A binder for this site on a response regulator from the TACK group of archaea faced a mixed chemical problem. Acidic side chains, which are costly to bury without partners, lay right beside nonpolar ones that favor being covered. All structures here were computed, and the effects on binding are estimates that no experiment has checked.

The target: MTKENPTVIVVDDDSDTIEIFEEYLKLEKIPMLAKGFDGSQAVELYSKFRPDVVLLDIMMPDFDGFYAIEKIRAMDPDSKFVILTADITKETKARLEKLNSAAVLYKPYEIDEIVQVIKKLSSGEILILSEQQV

The starting design, an 80-residue minibinder: SVLERYPGLRKEDVLDLIEELEEMAAMLDDYRARRAAGEPVDEEEFRSLKAEYDEKLRILNRLTTIYLFMEWMRRRRRRQ

Each mutant was built on the best design so far, the incumbent. Changes always refer to binder residues.

## Mutant 1: position 72

W72->Y, in helix 2, increased predicted affinity. Tryptophan had rested on target Y24, L27, E28 and I111 and hydrogen-bonded to D112. Tyrosine kept most of that packing and bonded to target E28 instead, suggesting that a smaller ring with a hydroxyl suited this partly acidic patch. It became the incumbent.

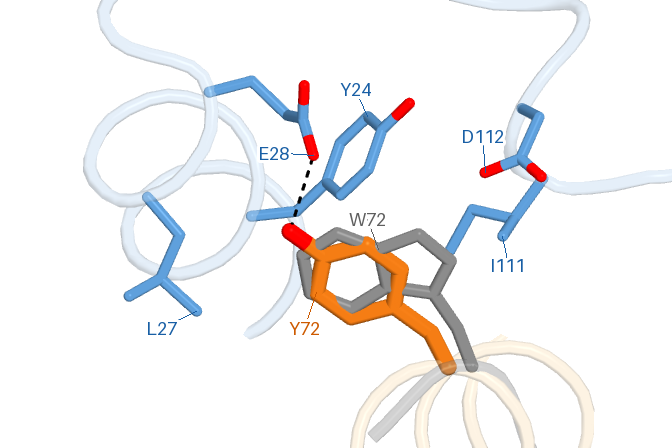
W72->Y with target Y24, L27, E28, I111 and D112, showing the old side chain in gray, the new in orange and the target in blue. Here and below, any dashes link polar atoms that lie close in one sampled model; the discussion ignores those that don't recur across predictions.

## Mutant 2: positions 18, 57, 62 and 73

I18->Y in helix 1, with L57->H, R62->K and M73->W in helix 2, lowered predicted affinity. Y18 stayed on target P108, H57 added hydrogen bonds to the backbone of target A86 and D87, K62 paired with target D16 as well as D14, and W73 covered target L27 more fully. These apparent gains left the decline unexplained.

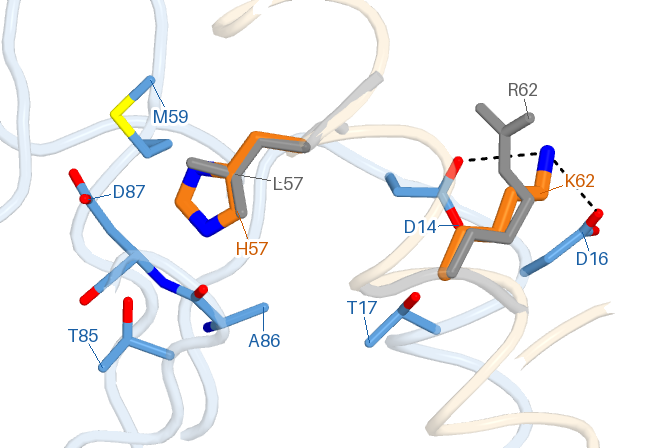
L57->H and R62->K near target D14, D16, M59, A86 and D87.

## Mutant 3: positions 22, 53, 73 and 75

E22->D in helix 1, plus Y53->W, M73->V and R75->F in helix 2, was predicted to be severely damaging. W53 lacked the tyrosine's hydrogen bonds to target D87 and the I88 backbone, and F75 could not replace a salt bridge to target D112. The shorter D22 and V73 drew back from target I88 and L27, respectively. Any of these losses could have contributed.

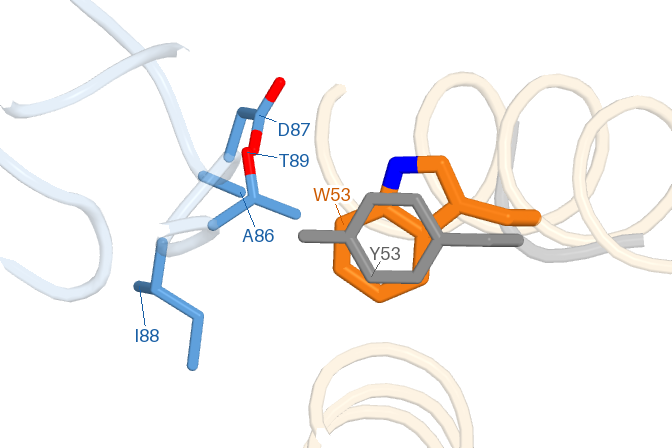
Y53->W beside target A86, D87, I88 and T89.

## Mutant 4: position 28

With L28->A in helix 1, predicted affinity decreased. Leucine had only grazed target T89, and alanine made no lasting contact. So small a loss hardly explained the result, though leucine may also have supported the binder's fold.

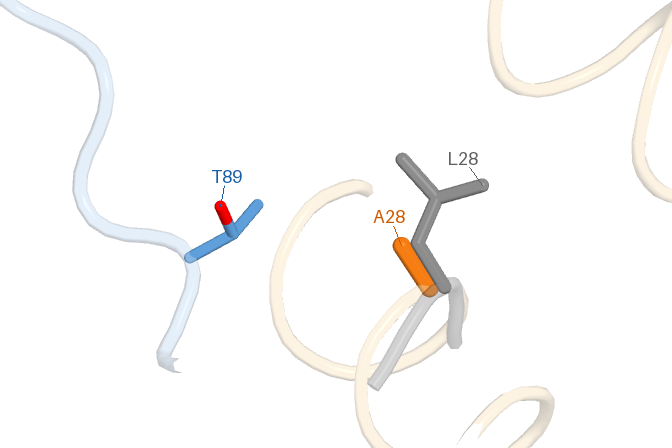
L28->A beside target T89.

## Mutant 5: positions 2, 54, 60 and 69

The loop change V2->D and the helix 2 changes D54->Y, L60->Y and F69->Y sharply reduced predicted affinity. D2 abandoned valine's place on target D16, E19 and I20, plausibly repelled by the acids, and binder R5 and Y6 lost polar contacts there. Y69 hydrogen-bonded to target E23 but left Y24 and I111. New hydrogen bonds from Y54 to target D87 and from Y60 to the target K107 backbone did not rescue the combination.

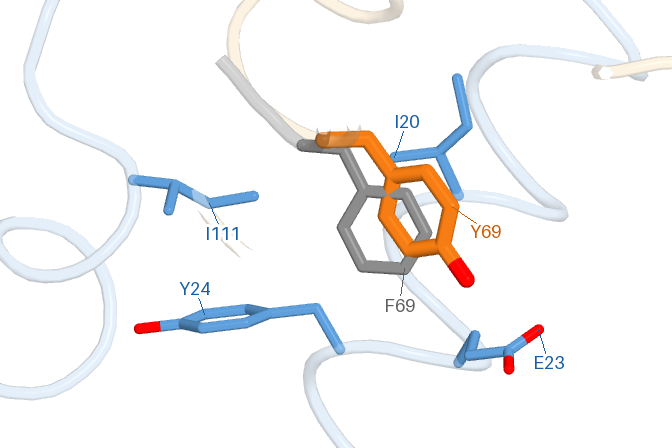
F69->Y with target I20, E23, Y24 and I111.

## Mutant 6: position 68

L68->K, in helix 2, was predicted to be tolerated. Lysine kept leucine's contact with target Y109, formed a salt bridge with E110 and reached Q133 and V134. However, binder E71 now sat near target E110, and repulsion may have offset the gain. The incumbent stayed.

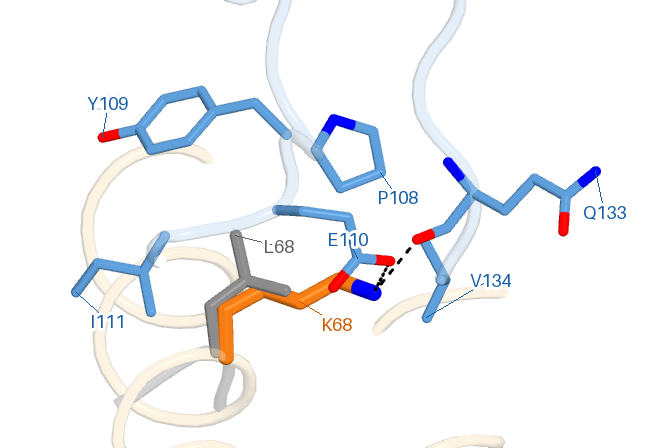
L68->K with target Y109, E110, Q133 and V134.

## Mutant 7: position 29

Predicted affinity fell with D29->Q in helix 1. Aspartate had lain against target K90 and hydrogen-bonded to its backbone, whereas the longer, neutral glutamine only brushed it. Binder Y53 also lost its bond to the target I88 backbone, so the aspartate may have helped seat this whole loop.

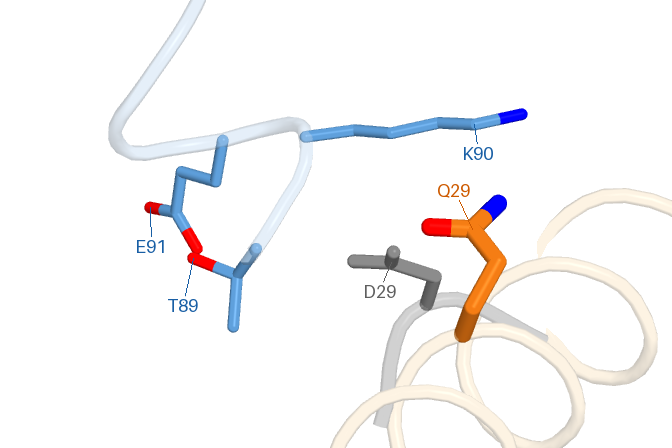
D29->Q near target T89, K90 and E91.

## Mutant 8: position 2

V2->F, in the N-terminal loop, caused a large drop in predicted affinity. Valine had nestled against target D16, E19 and I20, but phenylalanine found no stable contact. Nonpolar character was apparently not enough, and the ring was probably too bulky.

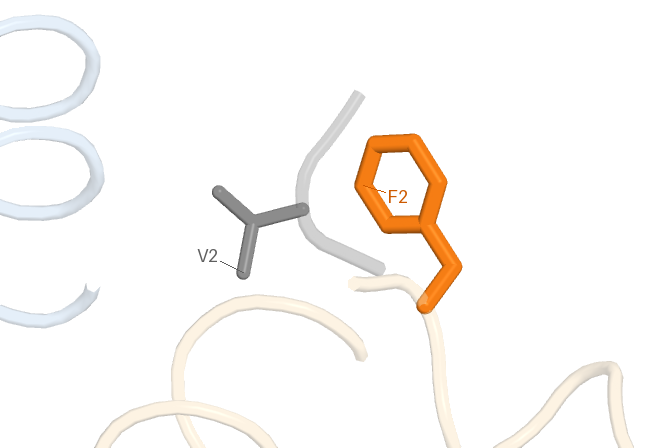
V2->F with the old binder overlaid on the new pose, and no target residue near enough to draw.

## Mutant 9: positions 6, 53, 61 and 72

Combining Y6->T in the loop with Y53->N, N61->I and Y72->F in helix 2 was predicted to be highly damaging. The original residues had hydrogen-bonded to the target: Y6 to D16, Y53 to D87 and I88, N61 to A86 and K107, and Y72 to E28. The mutant could not be placed reliably on the target, so its contacts were unknown and no single change could be blamed.

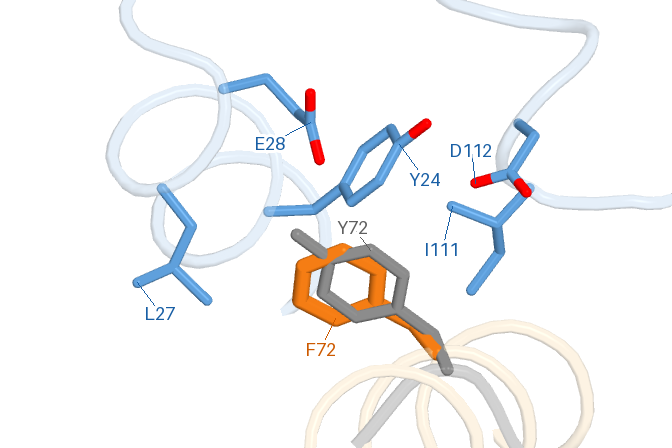
Y72->F with target Y24, L27, E28, I111 and D112.

## Mutant 10: position 62

R62->E, in helix 2, decreased predicted affinity. Arginine had formed a salt bridge with target D14. Glutamate held no consistent contact and the binder adopted a different pose, as might follow from pointing an acid at an acidic loop.

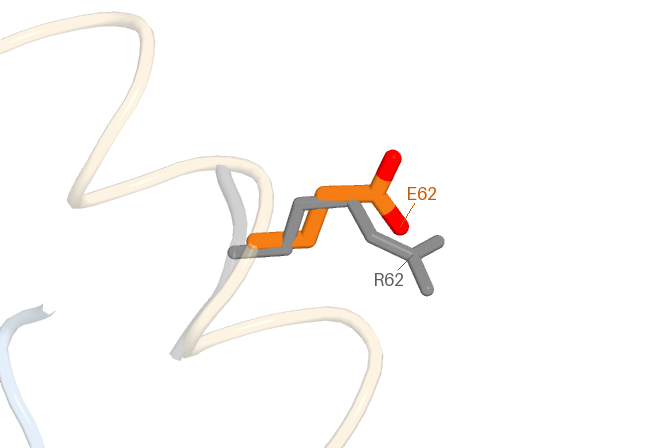
R62->E with the old binder overlaid on the new pose, and no target residue within drawing range.

## Mutant 11: positions 18, 58, 64 and 68

I18->Q in helix 1, with R58->K, T64->S and L68->F in helix 2, was predicted to be advantageous. Q18 and S64 both stayed on target P108, though serine no longer touched K107. K58 preserved the salt bridge to target D13 and added packing on M59, while F68 moved from target Y109 to P108 and E110. The new packing may have helped, but no change was isolated. All four entered the incumbent.

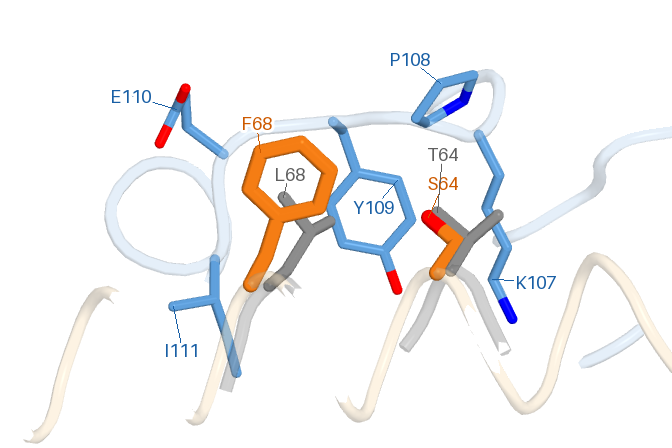
L68->F and T64->S along target K107, P108, Y109, E110 and I111.

## Mutant 12: positions 3, 22, 28 and 75

L3->N in the loop, E22->T and L28->V in helix 1, and R75->K in helix 2 left predicted affinity essentially unchanged. N3 gave up a marginal contact with target I20, while T22 and V28 still met target I88 and T89, respectively. K75 switched its salt bridge from target D112 to E110, perhaps an even trade. None was carried forward.

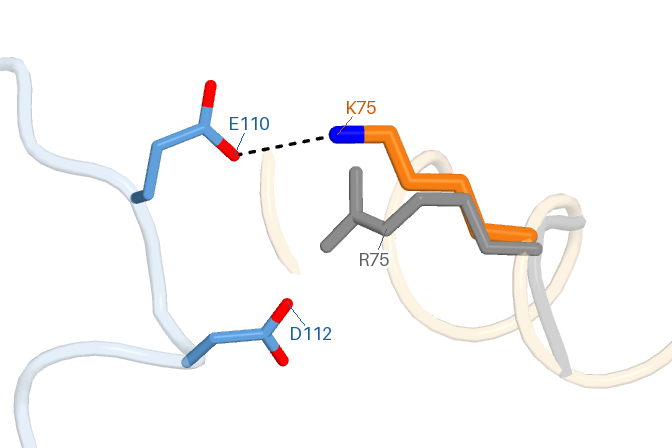
R75->K with target E110 and D112.

## Mutant 13: position 60

L60->F, in helix 2, made no real difference to predicted affinity. The larger ring extended leucine's packing from target A86 to K107, but binder N61 lost its hydrogen bond to the A86 backbone. The effects may have cancelled, and the incumbent stood.

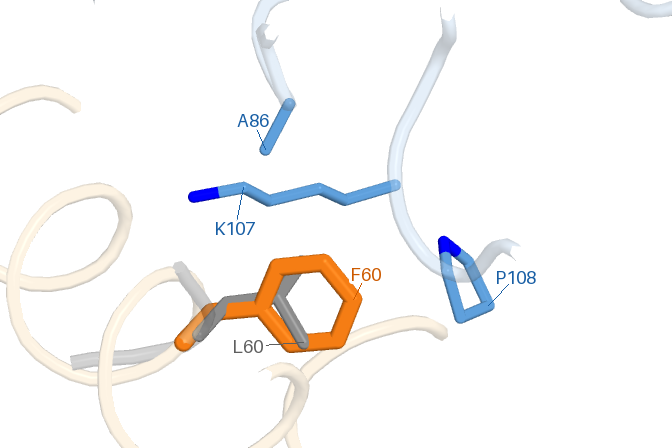
L60->F near target A86, K107 and P108.

## Mutant 14: positions 2, 29, 61 and 69

V2->N in the loop, D29->N in helix 1, and N61->E and F69->L in helix 2 brought a steep decrease in predicted affinity. E61 put a negative charge near target D57. N29 lost the bond to the target K90 backbone, and L69 kept only target I20 from phenylalanine's broad footprint. N2 hydrogen-bonded to target D16 and E19, but binder R5 and Y6 lost polar contacts with those acids. Repulsion and thinner packing were both plausible causes.

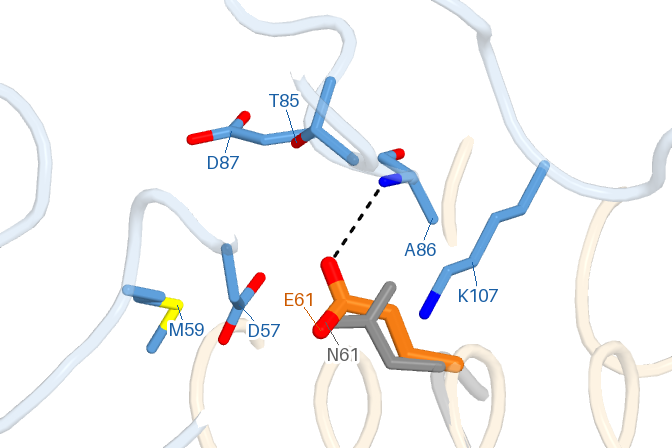
N61->E with target D57, M59, A86 and K107.

## Mutant 15: positions 32, 53, 61 and 72

R32->Y in helix 1, alongside Y53->Q, N61->F and Y72->E in helix 2, was predicted to be damaging. Y32 lost the salt bridge to target E91, Q53 scarcely reached target D87 and T89, and E72 lost the hydrogen bond to target E28. F61 traded hydrogen bonds for packing on target D12, D57, L84 and K107, possibly burying acids that a phenyl ring could not satisfy.

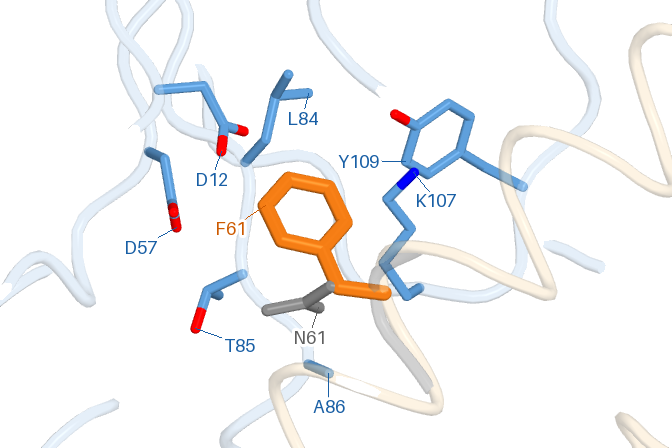
N61->F with target D12, D57, L84 and K107.

## Mutant 16: positions 23, 60, 61 and 66

E23->V in helix 1, with L60->F, N61->S and I66->V in helix 2, raised predicted affinity. Binder position 23 remained outside the interface, and V66 stayed on target I20. F60 again covered target A86 and K107, while S61 touched K107 without asparagine's hydrogen bonds. Binder F68 shifted from target P108 onto Y24 and I111, and binder T65 lost its bond to target K107.

Since L60->F alone had been neutral, the gain presumably needed another change, perhaps serine making room for the ring. All four joined the incumbent.

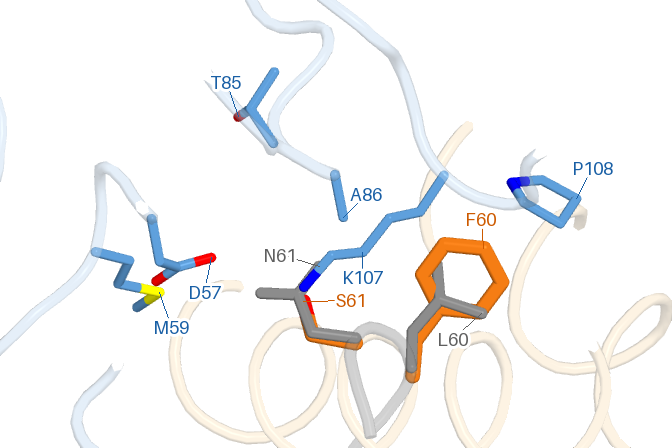
N61->S and L60->F near target D57, A86, K107 and P108.

## Mutant 17: position 32

Predicted affinity held steady with R32->Q in helix 1. Glutamine replaced the salt bridge to target E91 with a hydrogen bond, and binder A25 lost contact with target T89. A neutral polar partner seemed sufficient for E91, but the incumbent kept arginine.

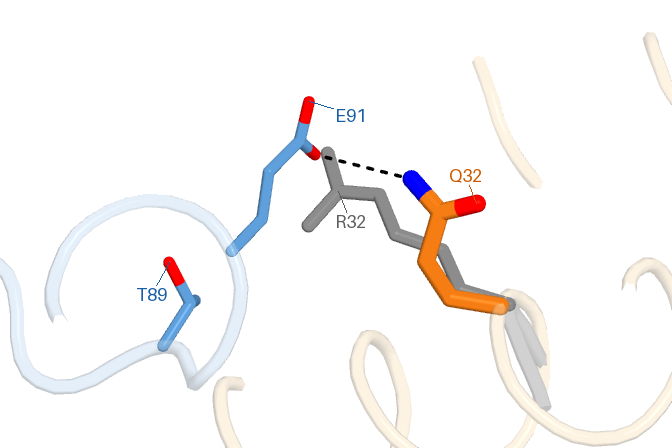
R32->Q beside target T89 and E91.

## What the target wants

The best design was mutant 16, which combined its own changes with those of mutants 1 and 11 and had a confidently modeled interface. Its predicted affinity was far above that of the start.

Its sequence: SVLERYPGLRKEDVLDLQEELEVMAAMLDDYRARRAAGEPVDEEEFRSLKAEYDEKLKIFSRLSTVYFFMEYMRRRRRRQ

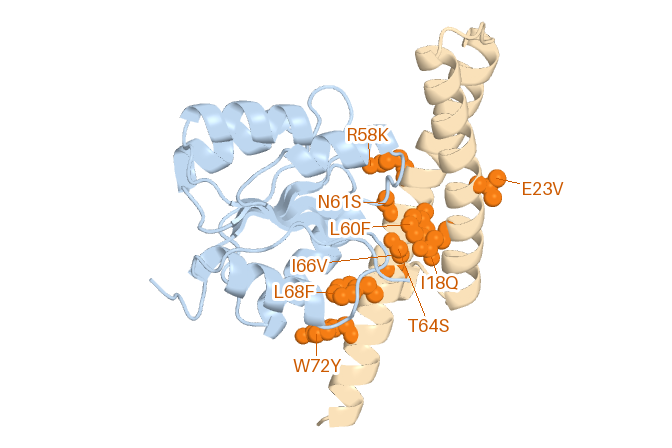
The final complex, with the target in pale blue, the binder in pale orange and side chains that differ from the start as orange spheres.

The predictions favored aromatic cover from helix 2 over target I20, Y24 and I111, supplied by binder F68, F69 and Y72, with the tyrosine also bonding to target E28. Target D13 and D14 were matched by positive charges at binder 58 and 62. The N-terminal loop did best with compact V2, backed by R5 and Y6, against target D16, E19 and I20.

Along the target loop from A86 to E91, the models favored the hydrogen bonds of binder Y53 and D29, with L57 packing nearby and arginine or glutamine at 32. Binder F60 beside a small S61 suited target K107, though that support came from combined changes.

The clearest things to avoid, according to single-change predictions, were a bulky ring at binder 2, an acid at 62, alanine at 28 and glutamine at 29. Combined changes also cast doubt on replacing Y53 or F69 and on acidic or bulky residues at 61. Extra hydrogen bonds and salt bridges did not reliably raise predicted affinity.